# Fitting a minibinder to molybdopterin synthase

An exposed tryptophan, a methionine and a proline offer a binder nonpolar surface to cover, but at this site they lie among arginines, histidines and backbone groups that need water or polar partners. The chemical problem was to bury the former while satisfying the latter. The target was the catalytic subunit of molybdopterin synthase from a Verrucomicrobiota bacterium, and the binder was a helical protein of 91 residues. Every structure and binding effect described here was computed, not measured.

Target: MERMANSVCEVLLTEACLEAPARDVDLTAGAVVDFWGAVRGLEDGRQIEGIEYEAHRAMAEHQLGLVAEAAVKKFRLEQVIVYHRIGFVGTGEASLFLRVGAEHRAAGFEASQWIVDELKRRVPIWKRPKFKIDNRPVAEAEHRQMHTGLASRRGRRLQLRR

Starting binder: SLTELLVALERLIRAIFEGEDKADQIESVADFLVEEGSLEELKSYAEELEEAYEKMSSPEEGFDPSKVSDENRKAIEAAIKKVKEKIKELE

Here is the predicted structure of the unmutated complex.
Amino acid sequence: MERMANSVCEVLLTEACLEAPARDVDLTAGAVVDFWGAVRGLEDGRQIEGIEYEAHRAMAEHQLGLVAEAAVKKFRLEQVIVYHRIGFVGTGEASLFLRVGAEHRAAGFEASQWIVDELKRRVPIWKRPKFKIDNRPVAEAEHRQMHTGLASRRGRRLQLRR
Amino acid sequence: SLTELLVALERLIRAIFEGEDKADQIESVADFLVEEGSLEELKSYAEELEEAYEKMSSPEEGFDPSKVSDENRKAIEAAIKKVKEKIKELE
């Protein structure tokens, strides 16, 4: 897995579970902010097993790098690390790890929020929820009783005439 | 790869017709392809965007053009122009 890194920025797309990197004790940053974006158990009110993250890898890595570098310039950051998972990420697992090193805490918190917002807005990583099987609605609803139709779980089922 | 791009485009187009705001991503894809993309990738993006744009005027089953925002429409138009200009430069 290729990393996009320079002296201040590190960007990684990976299929592996995310782990926080060791802290660099040589940085003079007065504030280090770690943010973990985790996959929730619900999507649009329906239970999910996880999310499949899809991307054109070179394009997504490029855009992640641009956001990280823009953040460094905008907030005068000492460090930005962005790891994003690709592939299936189960509920409760992290899809995003972000570390921001800044001289003071205000810049660290502000930059962390700004980076997450920009990643969601600009970086073409698409997600497809994997819904739990028993909770899927029937594609079309159903019908009534007596008769030889089958009703859907929550809507029309086969209506039996008769 | 081109396969990765085609999958990504299918997802992007679907999201647009589901009403999601994707104008920035439409632009980001165009900008990346102009800078780093192959001629084949540029042509594929232009073709997919042109097809999506036509579906906004002549809807097909499964596509709901009423959900496509003006911002998404403008981004599609701008991306098509940008990508086609690059294609001409390379051809």

At the start, the binder's first helix lay against target His56 and Trp126, while its second ran from target Arg121 to His62. A script chose the substitutions, making each design from the incumbent, the best sequence up to that point.

## Around target Trp126 and Met59

Leu12Tyr, in the binder's first helix, made predicted binding much weaker. Leu12 had packed against target Trp126, and the variant could not be placed reliably on the target. A longer, rigid ring may not have fitted there, though no dependable structure showed this. Leucine stayed.

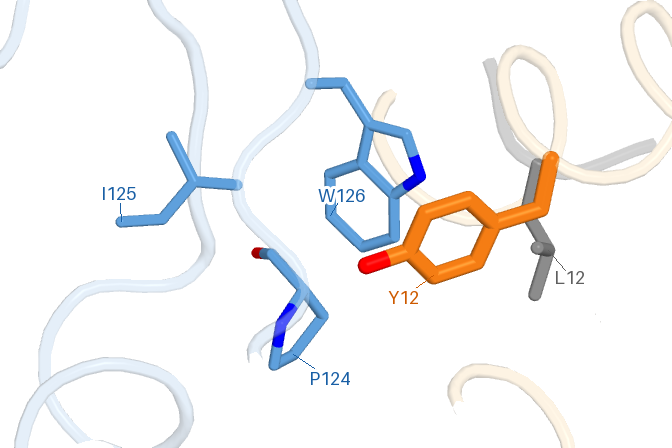
Leu12Tyr, overlaid on the earlier pose near target Pro124, Ile125 and Trp126, with the old side chain gray, the new one orange and target residues blue. The close-ups each come from a single predicted structure, whose polar contacts are dashed; the description keeps to bonds found in a majority of the models.

Gln25Arg and Phe32Ile, both in the second helix, also gave far weaker predicted binding and were discarded. Gln25 had hydrogen-bonded to target Trp126 and the Val123 backbone, while Phe32 had covered target His56, Ala58, Met59 and His62. Again the pose was uncertain. Either a positive charge near target arginines or the loss of a broad ring could have been responsible.

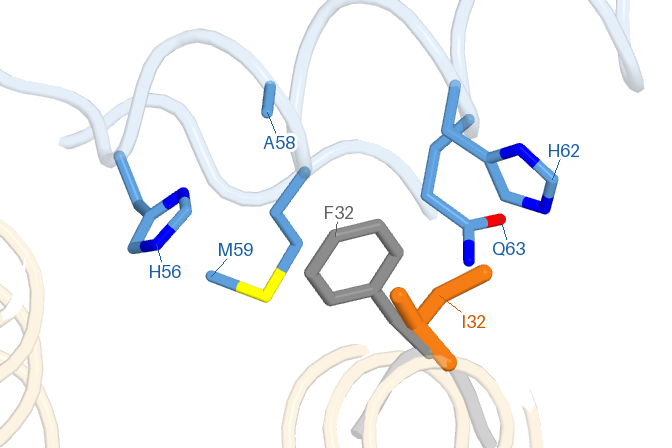
Phe32Ile, overlaid on the earlier pose beside target His56, Ala58, Met59, His62 and Gln63.

With Phe32Tyr alone, predicted binding was stronger. The ring kept its packing on target Ala58, Met59 and His62, though not on His56. A hydroxyl may suit this partly polar patch, but no new hydrogen bond appeared to explain the gain. This design became the incumbent.

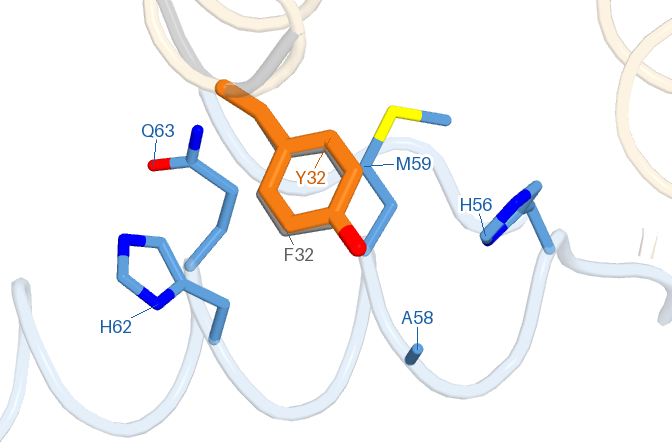
Phe32Tyr near target His56, Ala58, Met59, His62 and Gln63, with the old binder overlaid on the new pose.

## The binder's loop and helical core

Glu60Gln left predicted binding about the same. Neither side chain at this loop position held a steady contact with the target, so removing the charge apparently cost little. Glu60 was retained.

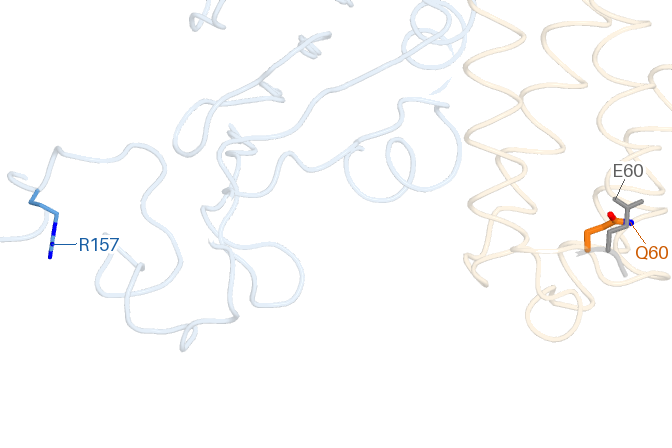
Glu60Gln, shown with target Arg157.

Predicted binding was weaker for Ile16Val with Tyr32Phe, and neither was kept. Position 16, in the first helix, had no lasting target contact in either form. Phe32 regained target His56, but binder Glu27 lost its salt bridge to target Arg122. The result agreed with the earlier preference for tyrosine, although the smaller valine may have contributed.

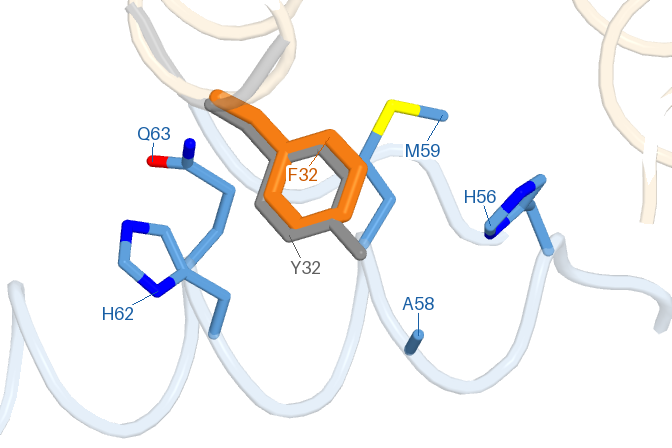
Tyr32Phe beside target His56, Ala58, Met59, His62 and Gln63.

Phe63Ile made little difference to predicted binding. This loop residue did not consistently touch the target as either an aromatic or a branched side chain, and the incumbent kept phenylalanine.

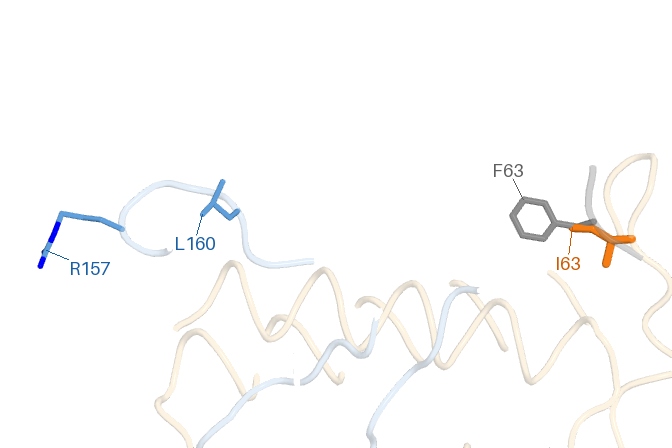
Phe63Ile, shown with target Arg157 and Leu160.

## The first helix

Ala8Ile produced stronger predicted binding and a new incumbent. Alanine's methyl group had rested on target Trp126; in a shifted pose, isoleucine packed against target Ala55 and Pro124. The larger hydrocarbon probably filled space that alanine could not reach, covering nonpolar surface without burying a polar group.

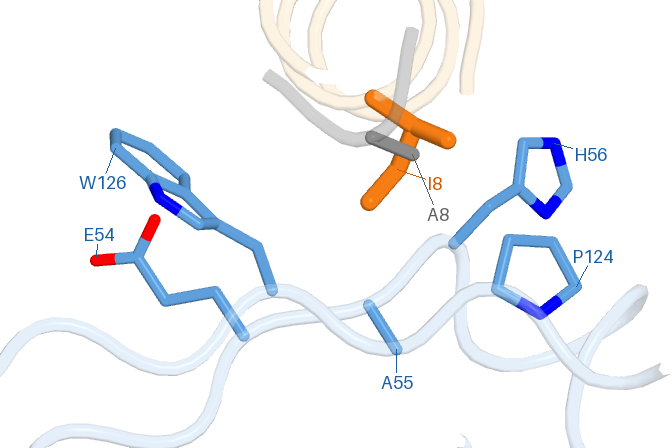
Ala8Ile among target Glu54, Ala55, His56, Pro124 and Trp126.

The next design combined Glu10Asp with Arg14Gly, and predicted binding was stronger again. The pose moved, but neither position made a steady target contact before or after, so the contacts did not explain the result. Removing a positive charge might help against an arginine-rich target, but the substitutions were never separated. Both were carried forward.

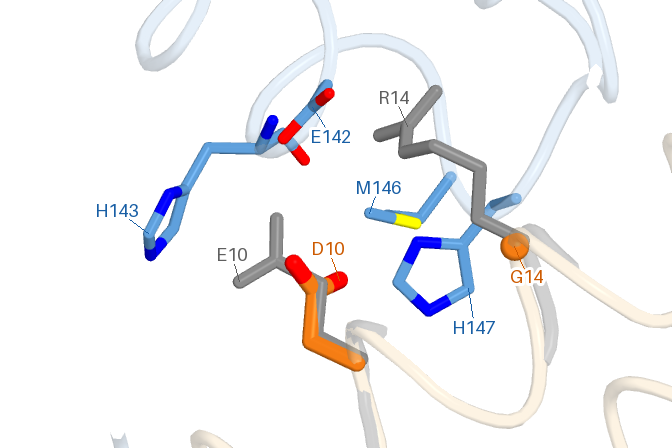
Arg14Gly and Glu10Asp with target Glu142, His143, Met146 and His147, the old binder overlaid on the new pose.

## The second helix and its neighbors

For Gln25Phe, predicted binding was essentially unchanged. In the incumbent, Gln25 hydrogen-bonded to the backbone of target Lys120 and Val123 and packed on Arg122 and Pro124. Phenylalanine lay against target Arg121, Arg122, Val123, Pro124 and Trp126. As the pose shifted, binder Ile8 lost a contact it had by then made with Trp126. Broader packing seemingly just offset these losses, and glutamine stayed.

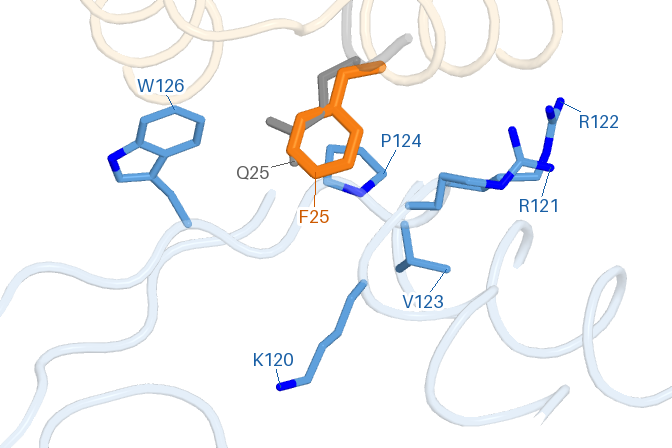
Gln25Phe beside target Lys120, Arg121, Arg122, Val123, Pro124 and Trp126.

Glu35Met together with Lys67Tyr led to weaker predicted binding. Glu35 had hydrogen-bonded to target His62, which methionine only grazed in the altered pose. Loop position 67 had no steady target contact either way. The missing hydrogen bond was a plausible cause, though not an isolated one, and the pair was dropped.

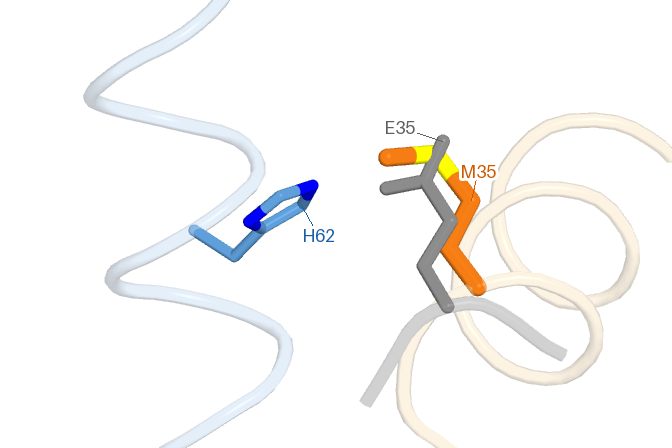
Glu35Met next to target His62.

Glu27Ile and third-helix Glu41Asp left predicted binding roughly level. Isoleucine could not keep the salt bridge to target Arg122, and the shorter aspartate lost the hydrogen bond to target His56. The binder shifted, taking its Tyr32 off His56 and bringing its Glu36 against target His62. That may have compensated, or these polar contacts were worth little. The incumbent stood.

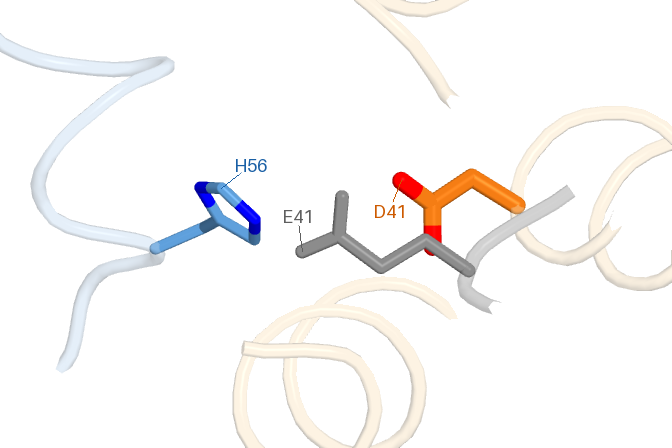
Glu41Asp next to target His56.

Predicted binding hardly changed with Asp21Met, in the loop before the second helix. Although the pose moved, methionine found no more of a lasting partner than aspartate had, and it was not adopted.

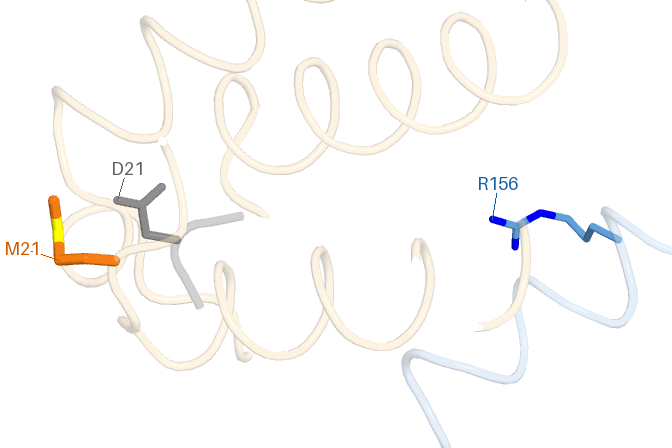
Asp21Met, shown with target Arg156.

## Around target Pro124, Trp126 and Arg153

Ile8Asn with Ile13Glu made predicted binding weaker, and both were set aside. Ile8 had packed on target Ala55, Pro124 and Trp126; asparagine instead touched Met59 and hydrogen-bonded to the Pro124 backbone. The pose changed, breaking the hydrogen bonds from binder Gln25 to the target Lys120 backbone and from binder Glu41 to target His56. An amide was probably a poor exchange for nonpolar packing. Position 13 made no steady target contact, but a charge there could have disturbed the binder's fold.

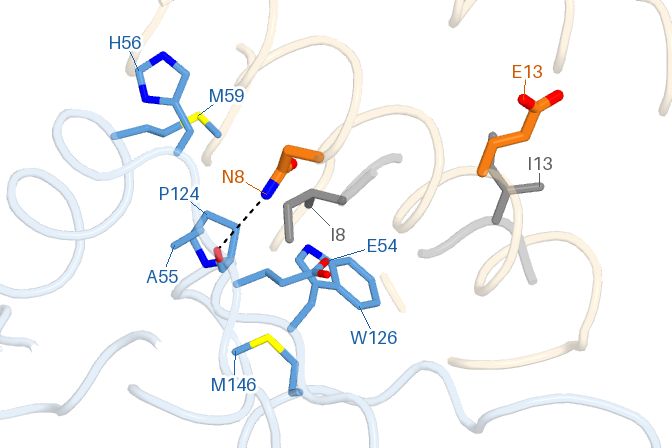
Ile8Asn and Ile13Glu with target Glu54, Ala55, His56, Met59, Pro124, Trp126 and Met146.

Pairing first-helix Phe17Gln with third-helix Lys55Gln had no clear effect on predicted binding. Neither position engaged the target steadily, before or after. Binder Ile8 slipped off target Trp126 as the pose moved, at no evident cost. The incumbent was unchanged.

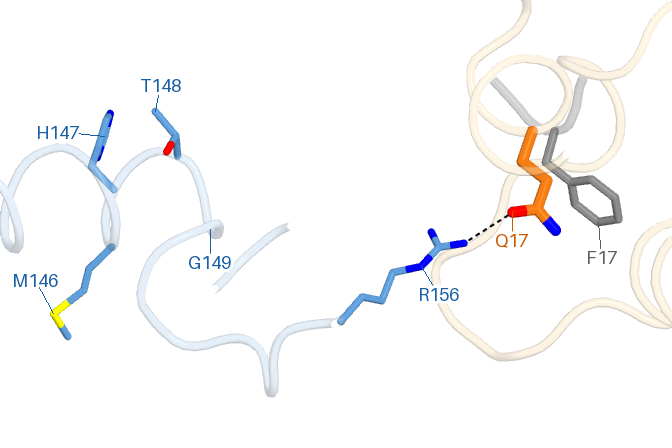
Phe17Gln, shown with target Met146, His147, Thr148, Gly149 and Arg156.

Lys22Arg and Lys55Leu gave stronger predicted binding, and both were kept. In the loop, Arg22 packed on target Trp126 as lysine had. Leu55 gained a contact with target Arg153, while binder Ile8 left Trp126 in the shifted pose. Arginine's flat guanidinium suits an aromatic ring, and leucine can lie along an arginine's hydrocarbon stem, as the polar Gln55 had not done. Either substitution could have supplied the gain.

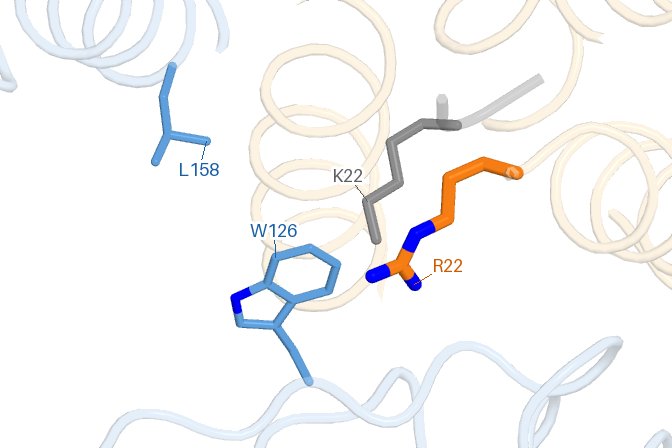
Lys22Arg with target Trp126 and Leu158.

## The whole interface

That design was the best overall, with a confidently modelled interface and far stronger predicted binding than the start. It carried Ala8Ile, Glu10Asp, Arg14Gly, Lys22Arg, Phe32Tyr and Lys55Leu.

Final binder: SLTELLVILDRLIGAIFEGEDRADQIESVADYLVEEGSLEELKSYAEELEEAYELMSSPEEGFDPSKVSDENRKAIEAAIKKVKEKIKELE

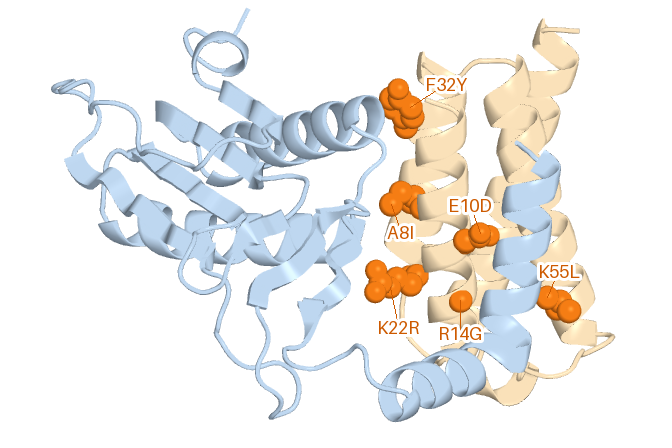
The final complex, with the target pale blue, the binder pale orange and side chains that differ from the start as orange spheres.

The predictions favored nonpolar packing surrounded by polar partners. The clearest preferences, each shown by a lone substitution, were a branched hydrophobe at binder position 8, against target Ala55 and Pro124, and tyrosine at 32, over target His56, Ala58, Met59 and His62. Binder Arg11, Ala15 and Arg22 covered target Trp126. Position 25 accepted either glutamine's backbone hydrogen bonds or phenylalanine's packing.

At the rim, the models paired acids with target arginines: binder Asp24 and Glu27 with Arg121 and Arg122, and binder Glu51 and Glu60 with Arg153, where Leu55 and Phe63 also packed. These contacts were not individually shown to be necessary.

The predictions argued against tyrosine at binder position 12. Less certainly, because each came with another substitution, they disfavored asparagine at 8, arginine at 25, isoleucine at 32, and methionine in place of the Glu35 that hydrogen-bonded to target His62.